The binder, a nanobody, covered a patch of bacterial acylphosphatase where the edge of a β-sheet ran alongside a helix. The strand offered backbone groups for hydrogen bonding, while the neighboring surface mixed hydrophobic side chains with charged ones.

Target sequence: MDAQSTAEVRAHAFVHGRVQGVGFRNFVLQTARRLGLKGWARNRINGTVEVVAQGPKPAVEALLKALERGPALAYVTQVEVSWETPQPNEQTPFSLRATR

Starting nanobody: QVQLVESGGGLVQAGDSLRLSCAASGRTFSRYSMGWFRQALGKEREFVAVIAPGGIMTYYTDSVKGRFTISRDNAKNTVYLQMNSLKPEDTAVYYCARIAAASSSDVEDPANVDYWGQGTQVTVSS

Backbone model:
């Protein structure tokens, strides 16, 4: 990565389908850490998995592509994505957050 | 050549719903991201919503999240925009677009649109 890739991007996604109780959050965590991404994932009470990922554009896009498949037991029907302004204080390794 | 024909626009009151449709010609519809852009009087054309070829990945501008839903029917070569809880700020000409972006982070840029529809007017009165 060189000077033109110093800018980070931030994606905020909600994954719909049969996506809770199927190992989805752990799948996201392992994938995001392998890609070196910051952010977090959590279950939502409405049945979705919420994912926030920040980092280099190719890595964030790779994570988003992985969300379409999910882990083997999942059935993904929609991944709703918003691009957000990167957060300078988002510096911790990718983590899981409590269900909301 | 690809032609995109929008329908479903009209005059409604704030809080109403409206559904836009866009019929696309050609056999390659299912290979492209499709989107809706809008242009209010005196403003530049802006991104509203995009749906990826597989119909799973969707993108929305902030001001429409939770209110608008994009969908597609690849068998009918049609993309839809369901617009709920309409506000006067949603008043614009809405354009269907076929997007030729290489990257999912570039699907919101109108410069990556290779075919535009003629547009359909949506007017939301208060």
């Amino acid at each position: 990565m060189d000077a033109q890739s110093t800018a980070e991007v931030r994606a905020h996604a909600f994954v719909h389908g049969r996506v809770q109780g199927v190992g989805f959050r752990n799948f996201v965590l392992q994938t995001a850490r392998r890609l070196g991404l910051k952010g977090w994932a959590r279950n939502r009470i409405n049945g979705t998995v919420e994912v926030v990922a920040q980092g280099p554009k190719p890595a964030v896009e790779a994570l988003l592509k992985a969300l379409e498949r999910g882990p083997a037991l999942a059935y993904v029907t929609q991944v709703e994505v918003s691009w957000e302004t990167p957060q300078p204080n988002e510096q911790t390794p990718f983590s899981l957050r409590a269900t909301r | 050549q690809v032609q995109l024909v929008e329908s479903g626009g009209g005059l409604v009151q704030a809080g109403d719903s409206l559904r836009l449709s866009c019929a696309a010609s050609g056999r390659t519809f299912s290979r492209y991201s499709m989107g809706w852009f809008r242009q209010a009087l005196g403003k530049e054309r802006e991104f509203v919503a995009v749906i990826a070829p597989g119909g799973i990945m969707t993108y929305y501008t902030d001001s429409v999240k939770g209110r608008f839903t994009i969908s597609r029917d690849n068998a009918k070569n049609t993309v839809y925009l369901q617009m709920n809880s309409l506000k006067p700020e949603d008043t614009a000409v809405y354009y269907c677009a076929r997007i030729a972006a290489a990257s999912s982070s570039d699907v919101e840029d109108p410069a990556n649109v290779d075919y535009w529809g003629q547009g359909t007017q949506v007017t939301v009165s208060s």

All structures and binding outcomes here are computational predictions, and none was measured experimentally. Residues are numbered sequentially along each chain, without an antibody numbering scheme.

Initially, the nanobody's CDR2 paired with the target strand at V79 and V81, and its CDR3 reached the target's helix residues K57 and E61. Each step was compared with the reference, the best design so far. All substitutions were in the binder.

The first step, A52N, changed a CDR2 alanine with no persistent target contact. Per the model, it probably lowered affinity sharply. No reliable binding pose emerged. Lost contacts could not explain this, though the larger side chain may have disturbed the loop.

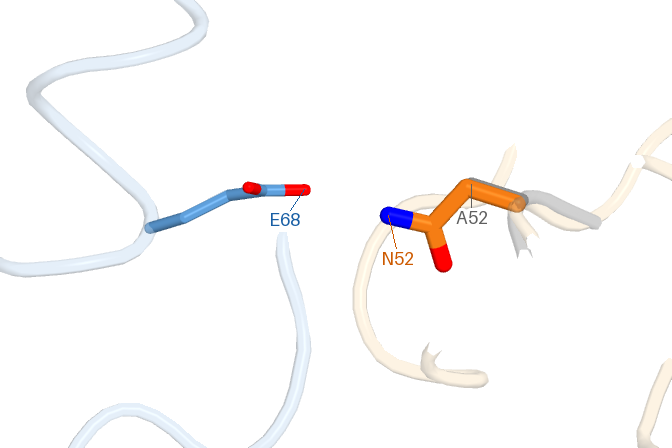
A52N overlaid on the reference pose near target E68, with the old side chain gray, the new one orange and target residues blue. These views use one predicted model apiece and draw its polar contacts as dashes; the text goes by what most predictions agree on, which may be fewer bonds.

The second step combined G55L, I56Q, S105A and D106F. G55 had no lasting contact, I56 lay against target T77, Q78 and V79, S105 hydrogen-bonded to target K57 and E61, and D106 formed a salt bridge with that lysine. The set was predicted to impair recognition severely. The complex could not be modeled convincingly, and blame could not be assigned to any one change.

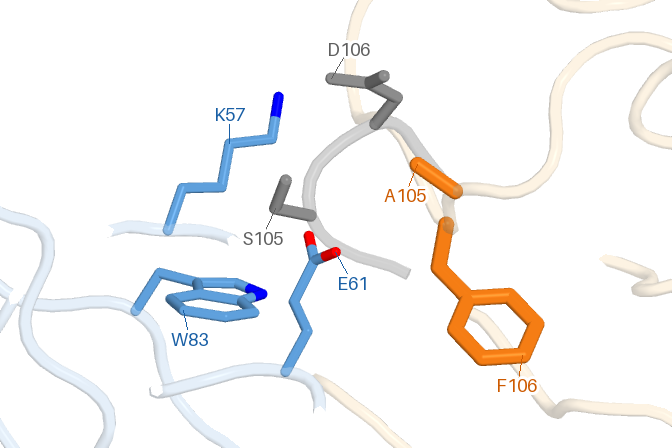
S105A and D106F overlaid on the reference pose, with target K57, E61 and W83.

Next, S103R replaced a CDR3 serine hydrogen-bonded to target E61. Predicted binding went down steeply, leaving the nanobody's placement uncertain. Arginine can pair with glutamate, but complementary charge was apparently not enough in this loop.

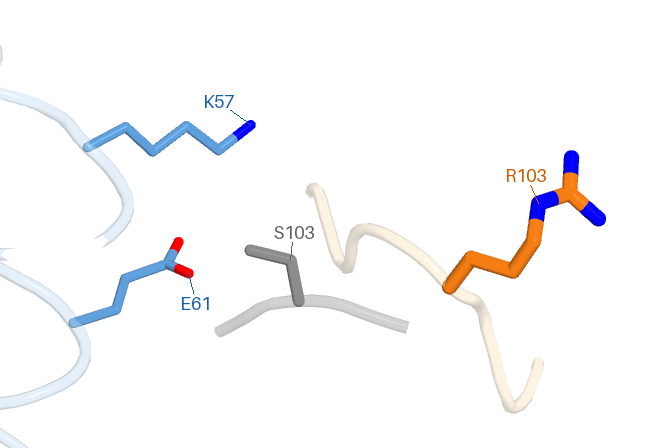
S103R overlaid on the reference pose, with target K57 and E61.

S105T added a methyl group to the serine that bonded to target K57 and E61 and touched W83. Introducing it was expected to lower binding greatly. No dependable pose was found, although the hydroxyl remained. Perhaps the loop, as it then stood, could not accommodate the branch.

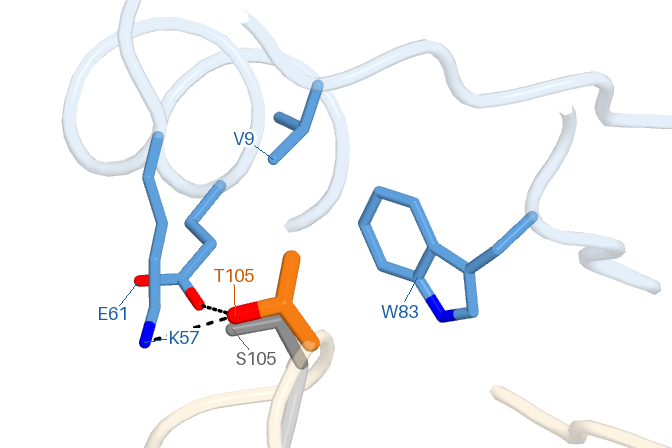
S105T with target V9, K57, E61 and W83.

T58K altered a CDR2 residue that hydrogen-bonded to target Q78 and paired its backbone with V79 and V81. This was a predicted gain for binding, and the variant became the reference. The lysine kept those bonds and also rested along Q78. Binder Y60 gained a backbone bond to target V81, and binder I56 reached target E68, so tighter strand pairing was a plausible cause. That apparently outweighed losing the binder's K65 bond to target S82 and its S105 bond to target K57, and bringing binder D62 near the like-charged target E84.

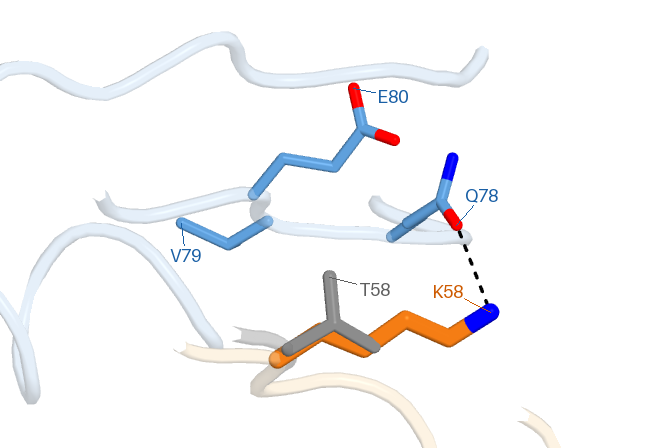
T58K with target Q78, V79 and E80.

The sixth step combined I56L, K58R, Y59L and D106K. The first three sites lined the target strand, with Y59 against V81 and W83, while D106 paired with target K57. Per the model, affinity probably fell a long way. No trustworthy pose remained. Placing a lysine opposite a lysine may have contributed, but that was not tested separately.

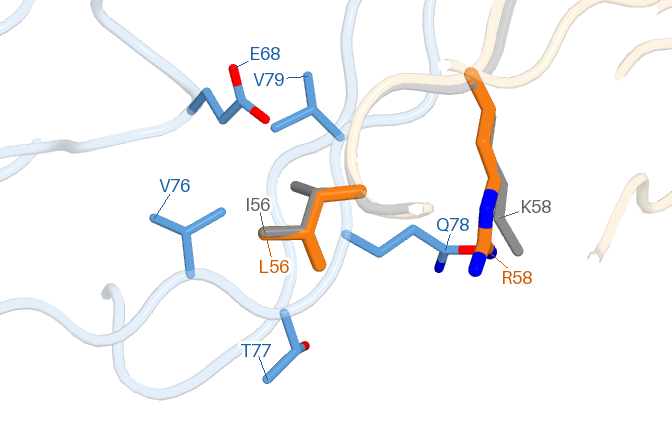
I56L and K58R overlaid on the reference pose, with target E68 and V76 through V79.

S103R was then applied to the reference carrying K58, again replacing the serine bonded to target E61. The model indicated badly impaired recognition. The pose was once more unresolved, suggesting that the CDR2 change had not made room for arginine in CDR3.

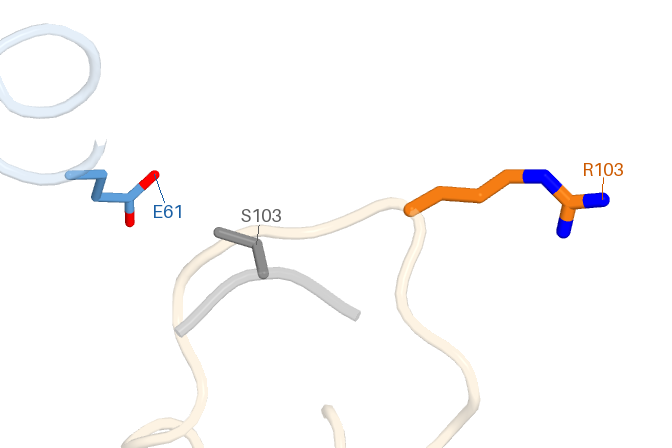
S103R overlaid on the reference pose, with target E61.

A102D placed an acid at a CDR3 site with no stable target contact. Computed binding dropped heavily, and no credible complex formed. The contacts offered no explanation.

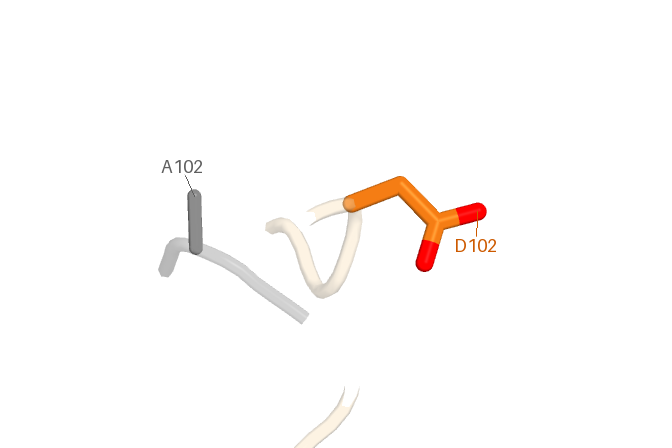
A102D overlaid on the reference pose, with no target residue near enough to draw.

The ninth step combined S103R, S104P, S105T and E108I in CDR3. S103 and S105 hydrogen-bonded to target E61, S104 only grazed E61 and W83, and E108 brushed W83. Introducing the set was predicted to raise binding, and all four substitutions joined K58 in the reference.

P104 now nestled against target E61, L64 and W83, and I108 also met W83. T105 touched target K57 and W83 while bonding to E61 through side chain and backbone. R103 lay against E61, and the D106 salt bridge disappeared. Better hydrophobic coverage of the tryptophan, perhaps with a loop stiffened by proline, could explain the gain. S103R and S105T had each fared poorly alone, so their effects evidently depended on their neighbors.

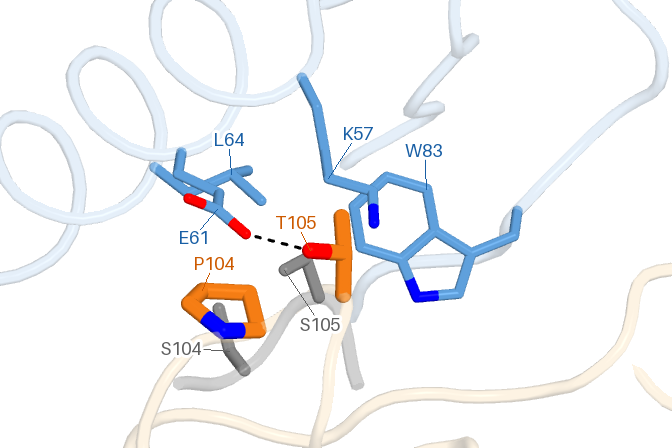
S105T and S104P with target K57, E61, L64 and W83.

Y59L replaced the CDR2 tyrosine lying against target V81 and W83. The modeled result was a large loss for binding, with no well-defined pose. Leucine was hydrophobic too, but may have fitted this site poorly in these surroundings.

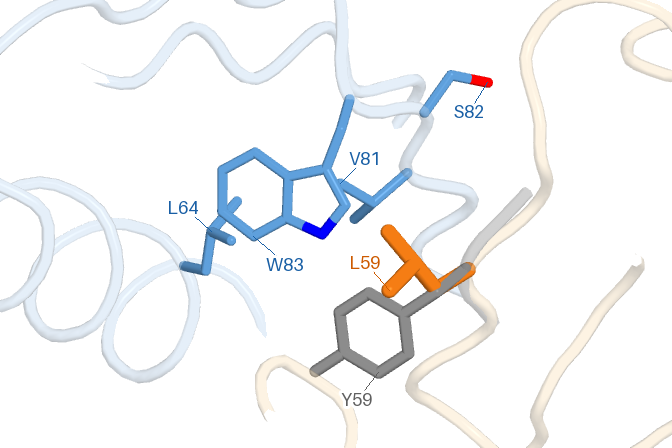
Y59L with target L64, V81, S82 and W83.

Next came I56T, T105A, D106E and I108V. I56 touched target E68, T77 and Q78, T105 bonded to E61, D106 had no steady partner, and I108 touched W83. Per the model, they probably reduced affinity greatly. T56 lost target T77, A105 lost the side-chain bond to E61, V108 scarcely reached W83, and E106 found no partner. Binder R103 also slipped off E61, and P104 off L64 and W83. The smaller side chains seemed to loosen the interface collectively.

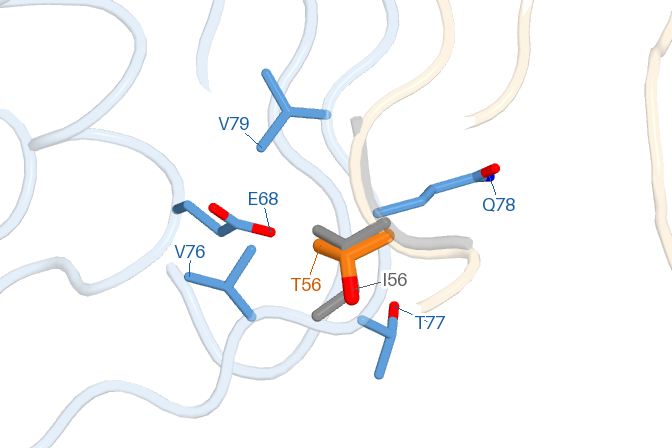
I56T with target E68 and V76 through V79.

The twelfth step combined Y59F, R103Y, P104Y and D106R. Y59 and P104 shared target W83, R103 touched E61, and D106 was unengaged. Recognition was predicted to suffer severely. The model could not settle on a pose, possibly because bulky rings crowded CDR3, though no single cause was isolated.

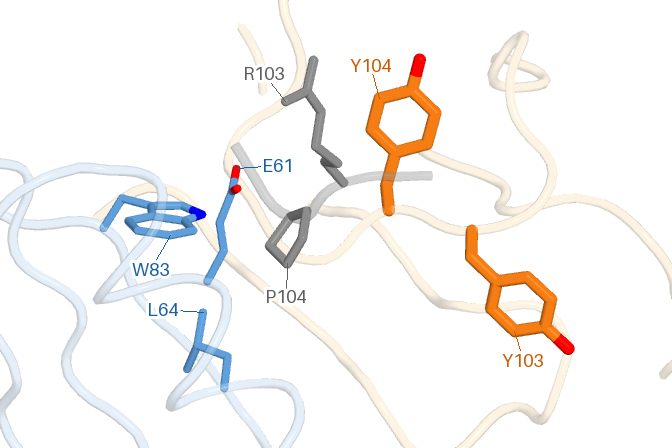
P104Y and R103Y overlaid on the reference pose, with target E61, L64 and W83.

K58R, R103S, T105I and I108T followed, at sites contacting target Q78, E61 and W83. Predicted binding stayed about level, and the reference was kept. R58 retained the backbone pairing without the bond to Q78, I105 lost the hydroxyl bond but reached target V9, and T108 and P104 largely withdrew from W83. Restored interactions of binder S103 with target E61 and binder D106 with target K57 may have compensated.

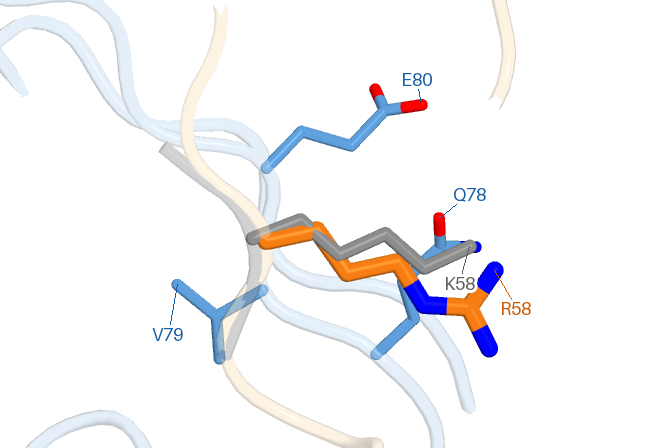
K58R with target Q78, V79 and E80.

T105I was then tried alone, replacing the threonine that bonded to target E61 and touched K57 and W83. It was expected to lower binding. I105 retained only target K57, and binder R103 lost E61 as well. The hydroxyl likely mattered more here, where no serine at binder position 103 could bond to E61.

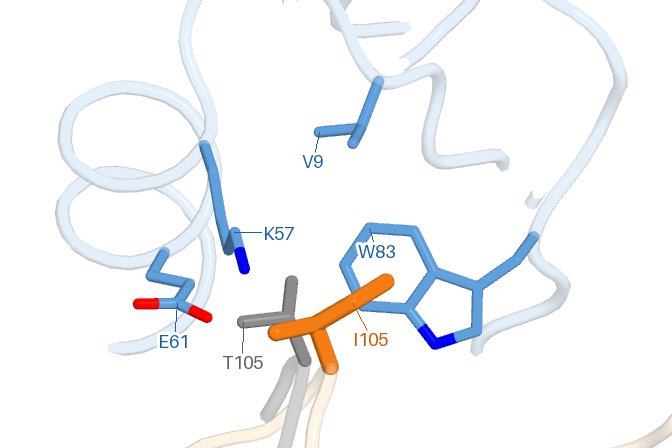
T105I with target V9, K57, E61 and W83.

M57F changed the binder methionine resting against target L64, E68 and V79. The calculation marked a major loss for binding and yielded no reliable pose. A rigid ring may not have fitted between helix and strand.

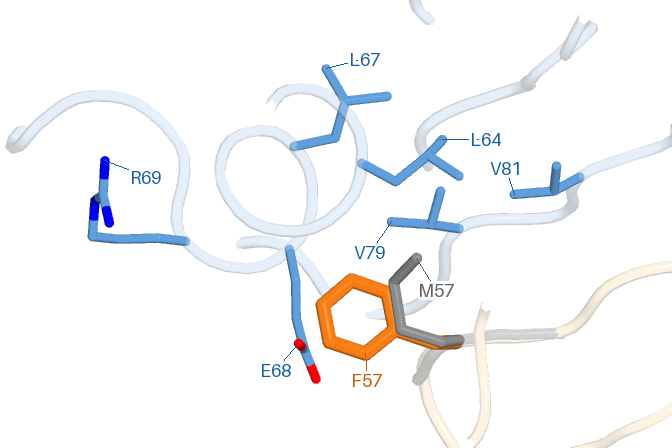
M57F overlaid on the reference pose, with target residues including L64, E68, V79 and V81.

M57I put a branched side chain at that same site between target L64, E68 and V79. Per the model, it probably lowered affinity, though less drastically. The isoleucine kept only E68, binder P104 lost target L64, and binder K65 traded a salt bridge with target E84 for a bond to S82. Both replacements suggested that methionine's length and flexibility suited this groove.

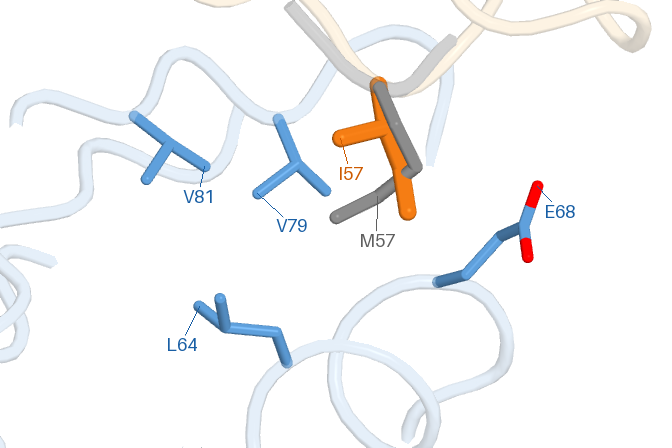
M57I with target L64, E68, V79 and V81.

Y59R exchanged the tyrosine against target V81 and W83 for a cation. Modeled recognition was strongly impaired, and the pose became indeterminate. A charged group was presumably a poor match for this hydrophobic spot.

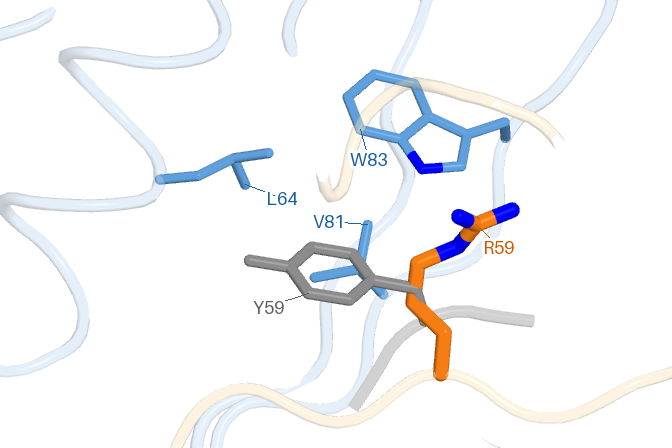
Y59R with target L64, V81 and W83.

Another step combined K58R, Y59V, R103A and P104L, at sites touching target Q78, V81, W83, E61 and L64. Predicted binding barely moved, so the reference stood. R58 preserved the strand pairing, V59 held V81 without W83, and A103 hardly reached E61. L104 touched L64 and bonded to E61 through its backbone. Added bonds from binder K65 to target S82, and from T105 and D106 to target K57, may have offset the losses. Tyrosine was thus replaceable in at least one context.

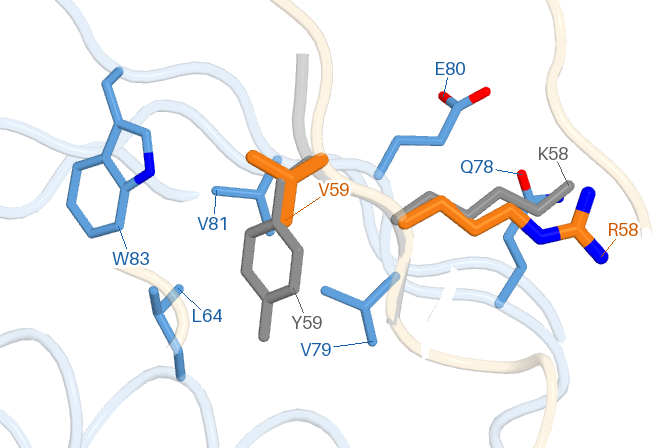
K58R and Y59V with target L64, Q78 through V81, and W83.

The best design was that of step nine, carrying T58K, S103R, S104P, S105T and E108I. Its interface was modeled with confidence, and it was predicted to bind far better than the start.

Final nanobody: QVQLVESGGGLVQAGDSLRLSCAASGRTFSRYSMGWFRQALGKEREFVAVIAPGGIMKYYTDSVKGRFTISRDNAKNTVYLQMNSLKPEDTAVYYCARIAAARPTDVIDPANVDYWGQGTQVTVSS

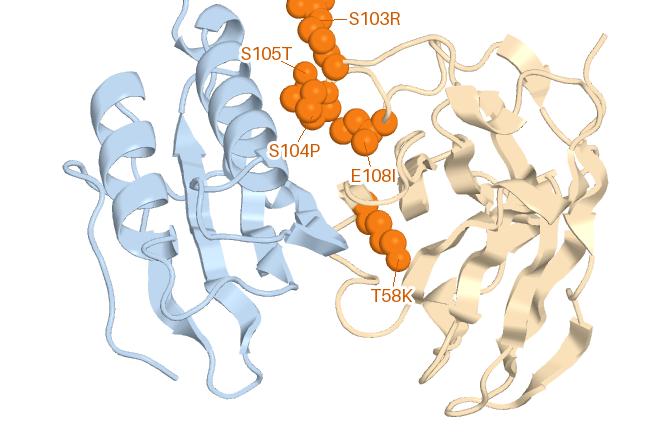
The final complex, with the target pale blue, the binder pale orange and the changed side chains as orange spheres.

For this target, the predictions favored backbone pairing of binder positions 56, 58 and 60 with target V79 and V81, with a long side chain such as lysine at 58 lying along target Q78. They preferred flexible methionine at binder 57, against target L64 and V79, and tyrosine at 59, against V81 and W83. In CDR3, they favored a hydroxyl at 105 for target E61 and nonpolar side chains at 104 and 108 around W83, with proline, threonine and isoleucine introduced together alongside R103. The salt bridge to target K57 appeared dispensable. They disfavored a ring or branch at binder 57, leucine or arginine alone at 59, asparagine at 52, aspartate at 102, and making S103R or S105T without the accompanying loop changes.